# Minibinder variants against a SchA/CurD-like protein

The target is a SchA/CurD-like domain-containing protein from Actinomycetota.

Target sequence: MPMWHGLQYPLKPGSEEAVKELFRRSGRPRFDVTDADGKVVGRLLGTMVFVGKEIAIRIIEVEGPLPLVAAHMSRQQEVKDFERELEQHLAAPRDMVTPDGARAFFRQAALENVIARRHDQPLKPVG

Starting binder: MSFREALEKLEKMRSEFSGIDRELWDAARTLLENAVAGDGLSDAEIYAFIMMLIPYIEERSDSPKAKKLIRFLESILQ

Co-folded model of the target and the binder:
């Protein structure tokens, strides 16, 4: 039961090209997320990133609990290095050290998925 | 409460969860195991992921057990 998730990243002025290049050279994440017993508990099925002059939008397609997929990704050094580089271009710093800071970031960055349509599929509820 | 204490308390509730609620319980358990392992995640990252898990649970179950699980997760964030 895949779900689409959107995150917004307001950018410093002049960062558009640097951020495009950063995302273009980012590695391909592993798709399967397993628990300690080797059971697949989630998947990262797809990623799209749109970059404009003042904002980047990351859209991911995830099967399973998003937080487990995110935890799996965040443990990977390649992802940590990428997020550190991305931080240089964000309009406001992220406080990912404290619970209040992380909470504030996700409240600001998370976008509500209002509708998902494909011309070749029945409409399905989002939410 | 520490993440280890939280994991121990969650494990003691295991038998209360069945069906979809057991899958949701297991997702919470898996996240707390990551927290206890200290495997490259900061406390702030763990708190953020707990916050994200709450609406995931709400979307999938209205049961009293799912609500209990949510209350438990919220207690970790305080």

All structures and changes in binding described here come from computation, not measurement.

## Trial 1: Tyr47 to Lys, Met51 to Phe

In the binder's third helix, Tyr47 rests on target Pro99 and Met51 on target Arg103. Against the starting design, swapping them for Lys and Phe is predicted to give a better binder, which becomes the current lead.

Both new residues keep the old partners. Elsewhere, binder Asp26 meets target Asp35, and binder Arg29 gains a salt bridge to target Asp37. An aromatic ring may suit the flat end of Arg103, but neither swap can be credited alone.

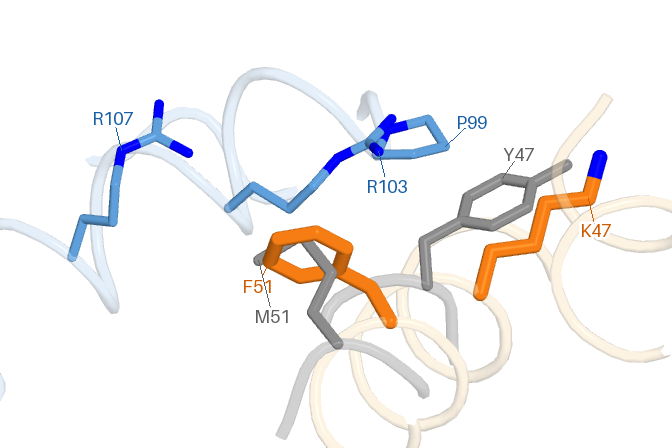
Tyr47 to Lys and Met51 to Phe (old side chains gray, new orange) with target Pro99, Arg103 and Arg107 (blue). In every panel, a dashed line is a polar contact in that particular model; the text goes by what most predictions agree on, which may be fewer bonds.

## Trial 2: Arg29 to Leu, Leu31 to Ile

In the binder's second helix, Arg29 forms salt bridges with target Asp35 and Asp37, while Leu31 grazes target Leu68 and Ala71. The prediction for this pair is affinity-reducing.

The variant cannot be placed reliably on the target. Lost charge pairing is a likely cause, though Ile31 may contribute.

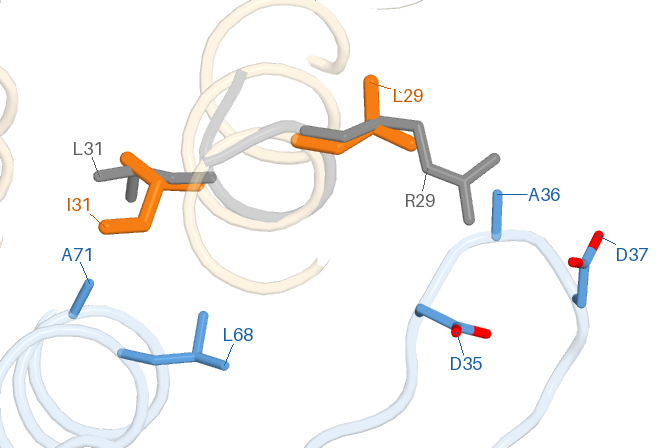
Arg29 to Leu and Leu31 to Ile with target Asp35, Ala36, Asp37, Leu68 and Ala71.

## Trial 3: Ala48 to Lys

Binder Ala48, in the third helix, sits against target Ala102. Computationally, the Lys variant binds less well than the current lead.

Lys48 touches target Met96 instead, and the binder shifts, separating its Arg29 from target Asp37. A long, charged side chain probably does not fit where the methyl group sits.

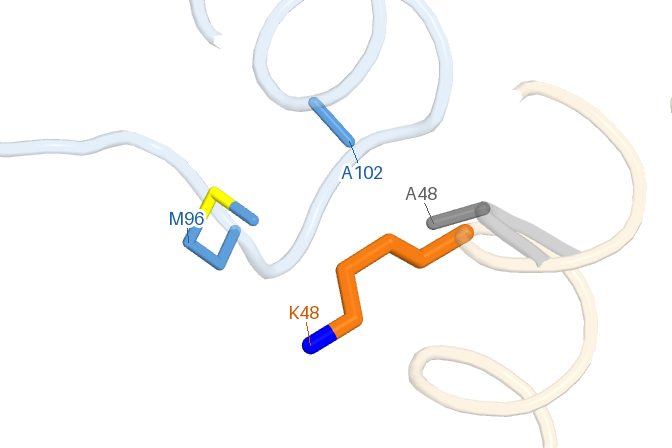
Ala48 to Lys with target Met96 and Ala102.

## Trial 4: Phe49 to Met

Phe49, in the binder's third helix, covers Pro67, Ala70 and Ala71 on a target helix. As a variant of the current lead, the Met version is expected to be a weaker binder.

No dependable bound structure emerges. Flexible methionine may cover these small nonpolar residues less well than a flat ring.

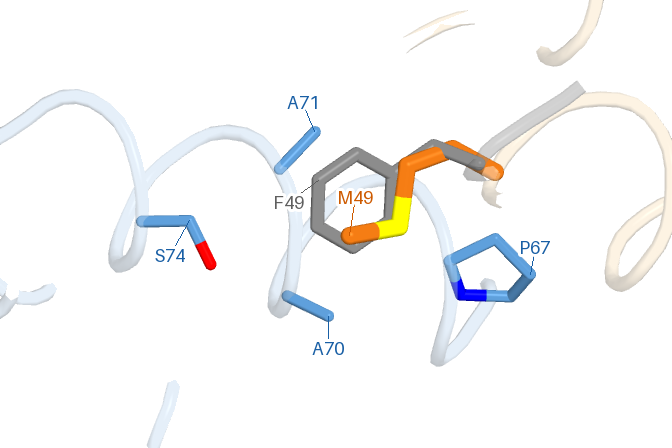
Phe49 to Met with target Pro67, Ala70, Ala71 and Ser74.

## Trial 5: Ala44 to Thr

Ala44, early in the binder's third helix, touches Val97 in a target loop. The model suggests that Thr leaves affinity lower than the current lead's.

Thr44 also reaches target Thr98 and Pro99, but binder Arg29 loses target Asp37, and binder Asn34 loses its hydrogen bond to target Arg75. The branched side chain may nudge the binder away from these polar partners.

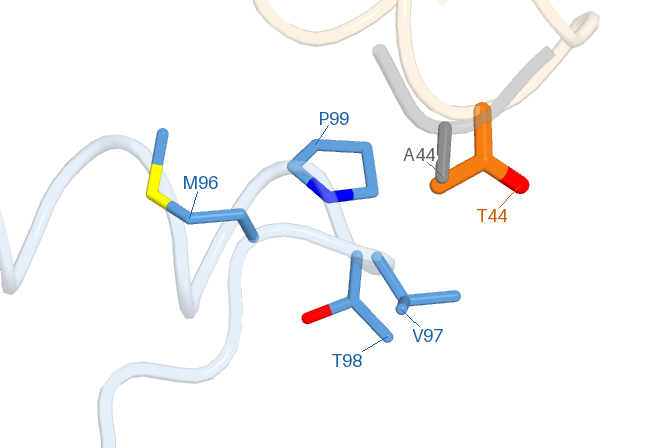
Ala44 to Thr with target Met96, Val97, Thr98 and Pro99.

## Trial 6: Asp39 to Phe

Asp39, in the loop between the binder's second and third helices, lies against target Arg75 and forms a salt bridge with it. The Phe variant is predicted to be less able to bind than the current lead.

Phe39 still touches Arg75, while binder Ala27 leaves target Leu68. Packing apparently cannot replace the charge pair.

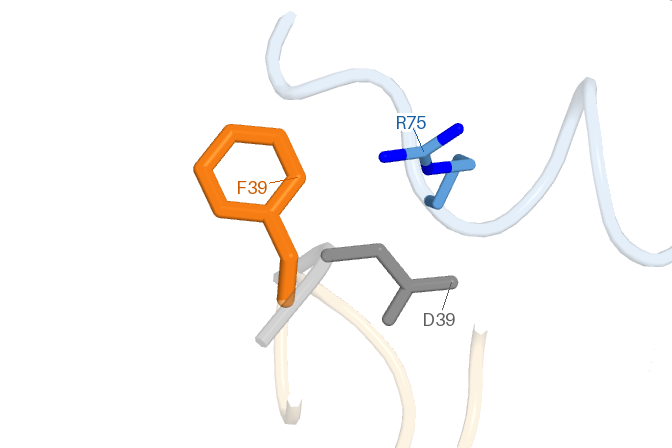
Asp39 to Phe with target Arg75.

## Trial 7: Leu53 to Phe, Tyr56 to Ala

In the binder's third helix, Leu53 contacts target Pro67, and Tyr56 lies over target Gly64 and Pro65. Against the current lead, these swaps are predicted to make a far poorer binder.

Its placement is uncertain. Removing the tyrosine ring plausibly uncovers the target loop, although the bulkier Phe53 could share responsibility.

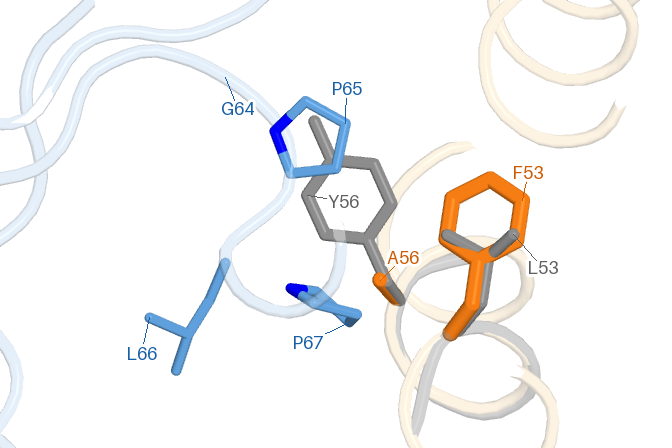
Leu53 to Phe and Tyr56 to Ala, overlaid on the current lead's pose, with target Gly64, Pro65, Leu66 and Pro67.

## Trial 8: Asp39 to His

Histidine replaces the binder's loop aspartate, the salt-bridge partner of target Arg75. The computed verdict for this swap is affinity-reducing.

His39 only brushes Arg75, and binder Leu41 loses target Ala71. As with Phe39, the missing negative charge is the likely cost.

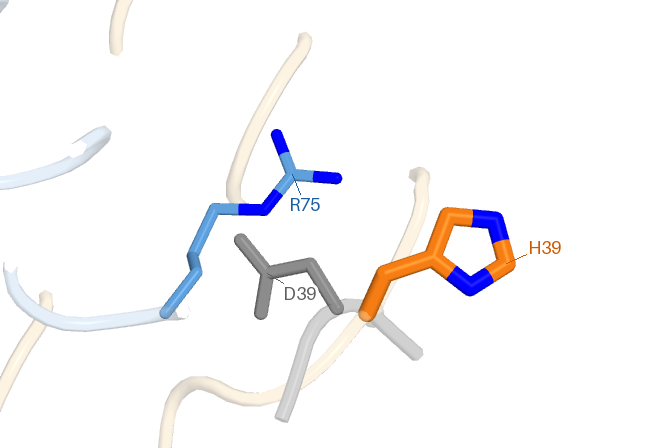
Asp39 to His with target Arg75.

## Trial 9: Leu41 to Phe, Tyr56 to Pro

Binder loop residue Leu41 nestles against target Ala71, Ser74 and Arg75, while binder Tyr56 covers target Gly64 and Pro65. Computationally, the double variant compares very unfavorably with the current lead.

No trustworthy contacts are available. Proline removes the aromatic ring and may distort the third helix, and Phe41 may crowd its site, but the effects cannot be separated.

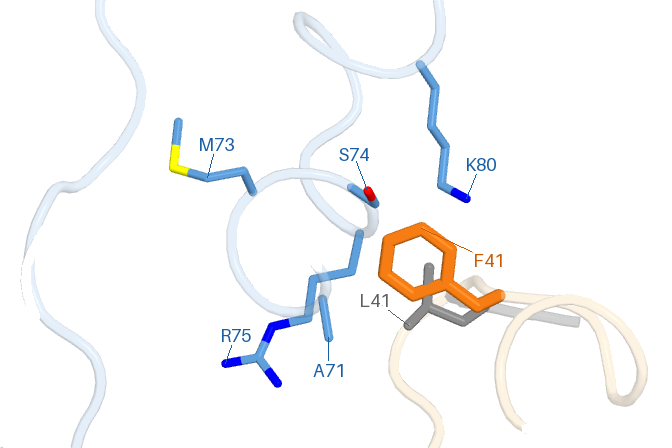
Leu41 to Phe, overlaid on the current lead's pose, with target Ala71, Met73, Ser74, Arg75 and Lys80.

## Trial 10: Ala27 to Leu

Ala27, in the binder's second helix, touches target Leu68. The Leu variant of the current lead is modelled as a weaker binder.

Leu27 adds contact with target Pro65, but binder Arg29 loses target Asp35, and binder Asn34 loses its hydrogen bond to target Arg75. The extra bulk may disturb how this helix sits.

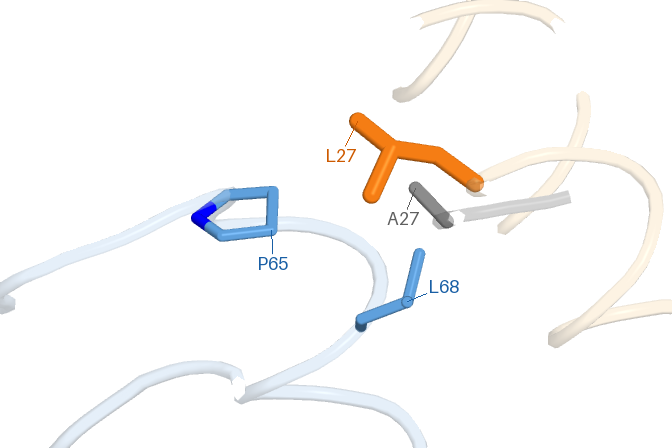
Ala27 to Leu with target Pro65 and Leu68.

## Trial 11: Phe49 to Leu

Leucine replaces the binder ring that covers target Pro67, Ala70 and Ala71. The model suggests that this leaves affinity far below the current lead's.

The binding arrangement is unresolved. Together with Met49, this implies that hydrophobicity is insufficient here and that shape or size matters.

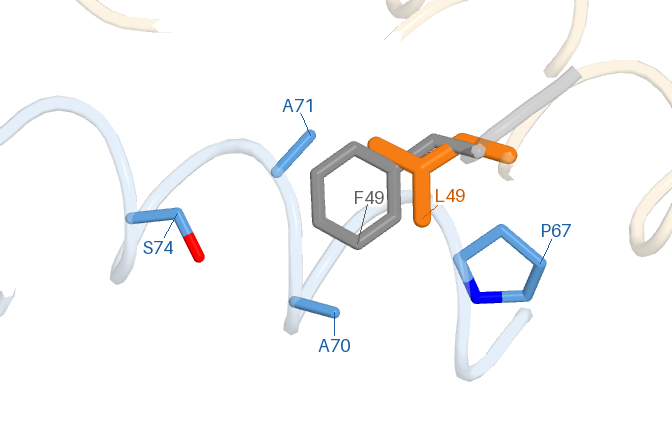
Phe49 to Leu with target Pro67, Ala70, Ala71 and Ser74.

## Trial 12: Phe51 to Trp

Binder Phe51, introduced in the first trial, leans on target Arg103. The Trp variant is predicted to be better able to bind, and becomes the current lead.

Trp51 keeps the same partner, so the contacts alone do not explain the gain. Its broader ring may cover more of the arginine.

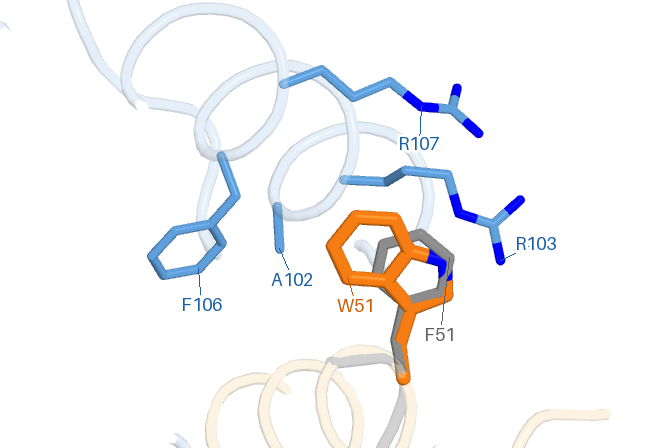
Phe51 to Trp with target Ala102, Arg103, Phe106 and Arg107.

## Trial 13: Phe49 to Asn

Asparagine takes the place of binder Phe49, which rests on target Pro67, Ala70 and Ala71. Against the current lead, the swap is predicted to leave a much poorer binder.

No reliable complex results. Like Met and Leu, Asn lacks the ring, and its polar amide probably suits this nonpolar patch badly.

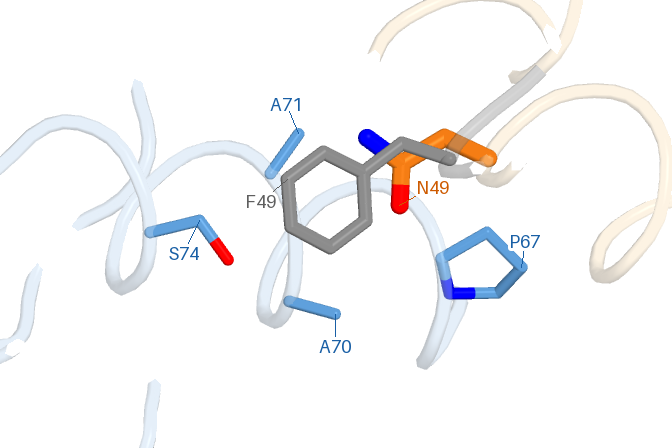
Phe49 to Asn with target Pro67, Ala70, Ala71 and Ser74.

## Trial 14: Arg29 to Lys

Lysine, also positively charged, replaces the binder arginine that bridges target Asp35 and Asp37. The swap's predicted effect is affinity-reducing.

Lys29 finds no lasting partner, and binder Asn34 loses its hydrogen bond to target Arg75. Charge alone seems insufficient: arginine's reach and forked end may be needed to engage both aspartates.

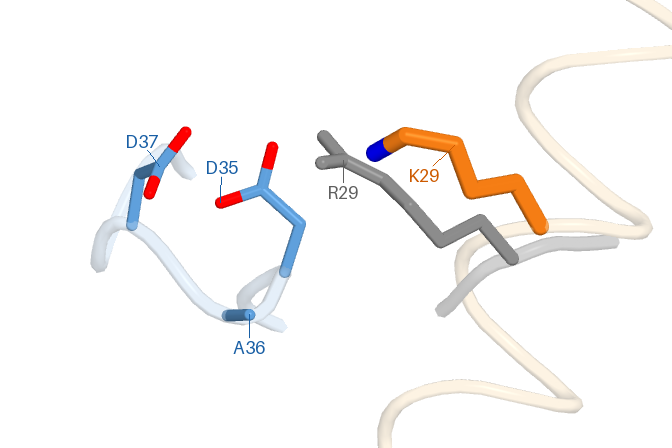
Arg29 to Lys with target Asp35, Ala36 and Asp37.

## Trial 15: Asn34 to Met

Asn34, in the binder's second helix, hydrogen-bonds to target Arg75. Computationally, the Met variant binds better than the current lead and replaces it.

Met34 lies against target Leu68, Ala71, His72 and Arg75, and Arg14 in the binder's first helix gains a salt bridge to target Asp37. Binder Ala27 and Met52 lose target Leu68 and Leu66, respectively. The wider packing, perhaps aided by the new bridge, probably outweighs these losses and the missing hydrogen bond.

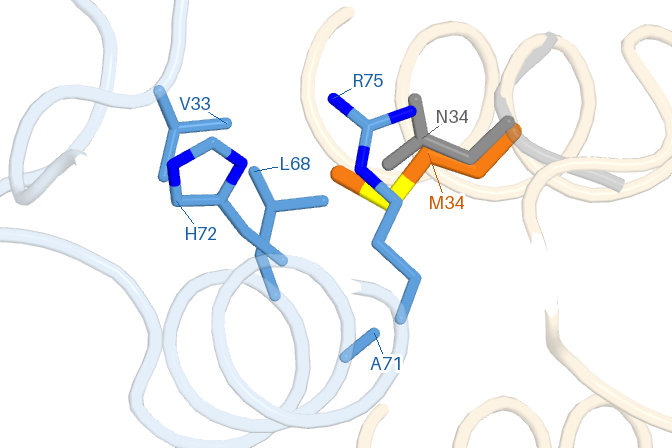
Asn34 to Met with target Val33, Leu68, Ala71, His72 and Arg75.

## Trial 16: Thr30 to Met, Leu53 to Phe

Binder Thr30, in the second helix, touches target Leu68, and binder Leu53 touches target Pro67. With both swaps, the current lead is expected to become a weaker binder.

Met30 additionally reaches target Asp35 and Val41, while Phe53 stays on Pro67. Binder Arg14 loses its bridge to target Asp37, and binder Arg29 its bridge to target Asp35. Met30 may intrude on this acidic loop, but Phe53 is never tested alone and could also contribute.

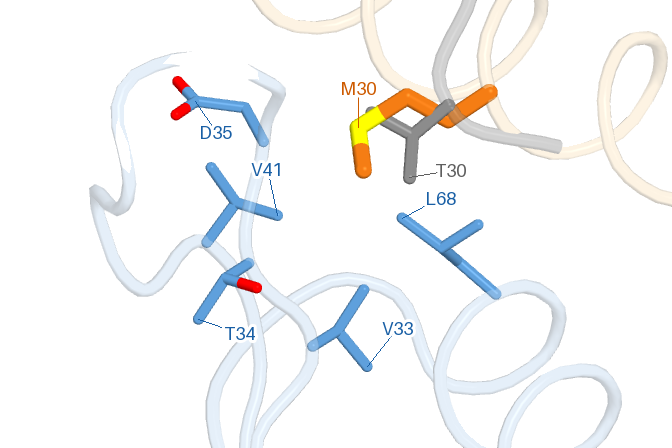
Thr30 to Met with target Val33, Thr34, Asp35, Val41 and Leu68.

## Final design

The best design comes from trial 15 and is predicted to bind far better than the start. It carries Asn34 to Met, Tyr47 to Lys and Met51 to Trp.

Final binder: MSFREALEKLEKMRSEFSGIDRELWDAARTLLEMAVAGDGLSDAEIKAFIWMLIPYIEERSDSPKAKKLIRFLESILQ

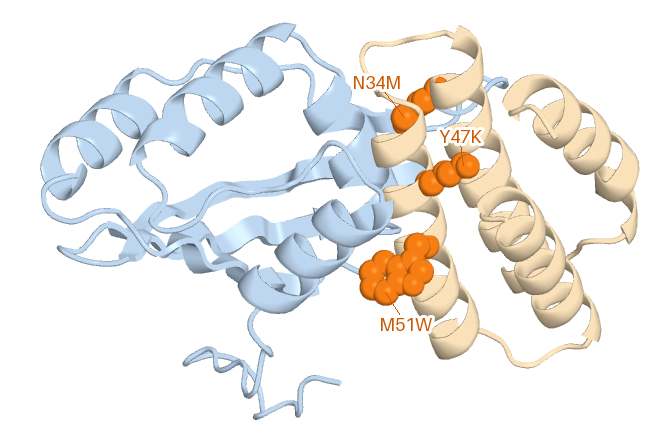
The final complex, with the target pale blue, the binder pale orange and side chains that differ from the start as orange spheres.

## What the predictions favor

The predictions favor nonpolar coverage of the target helix around Pro67 to Arg75. Binder position 49 prefers Phe over Met, Leu or Asn, and position 34 prefers Met over Asn, with Leu41, Met52 and Leu53 completing the patch. A large aromatic suits binder position 51, where Trp meets target Arg103 and Arg107 in the final complex. Binder Tyr56 and Leu41 look worth keeping, though that evidence comes from paired swaps, as does the case for Lys47.

Around this core, the favored charges are binder Arg29 facing target Asp35 and Asp37, and binder Asp39 facing target Arg75. Binder positions 27, 44 and 48 do better with alanine than with the larger residues tried. The predictions argue against removing the Phe49 ring, neutralizing these charges, or adding bulk that gains local contact at the expense of salt bridges.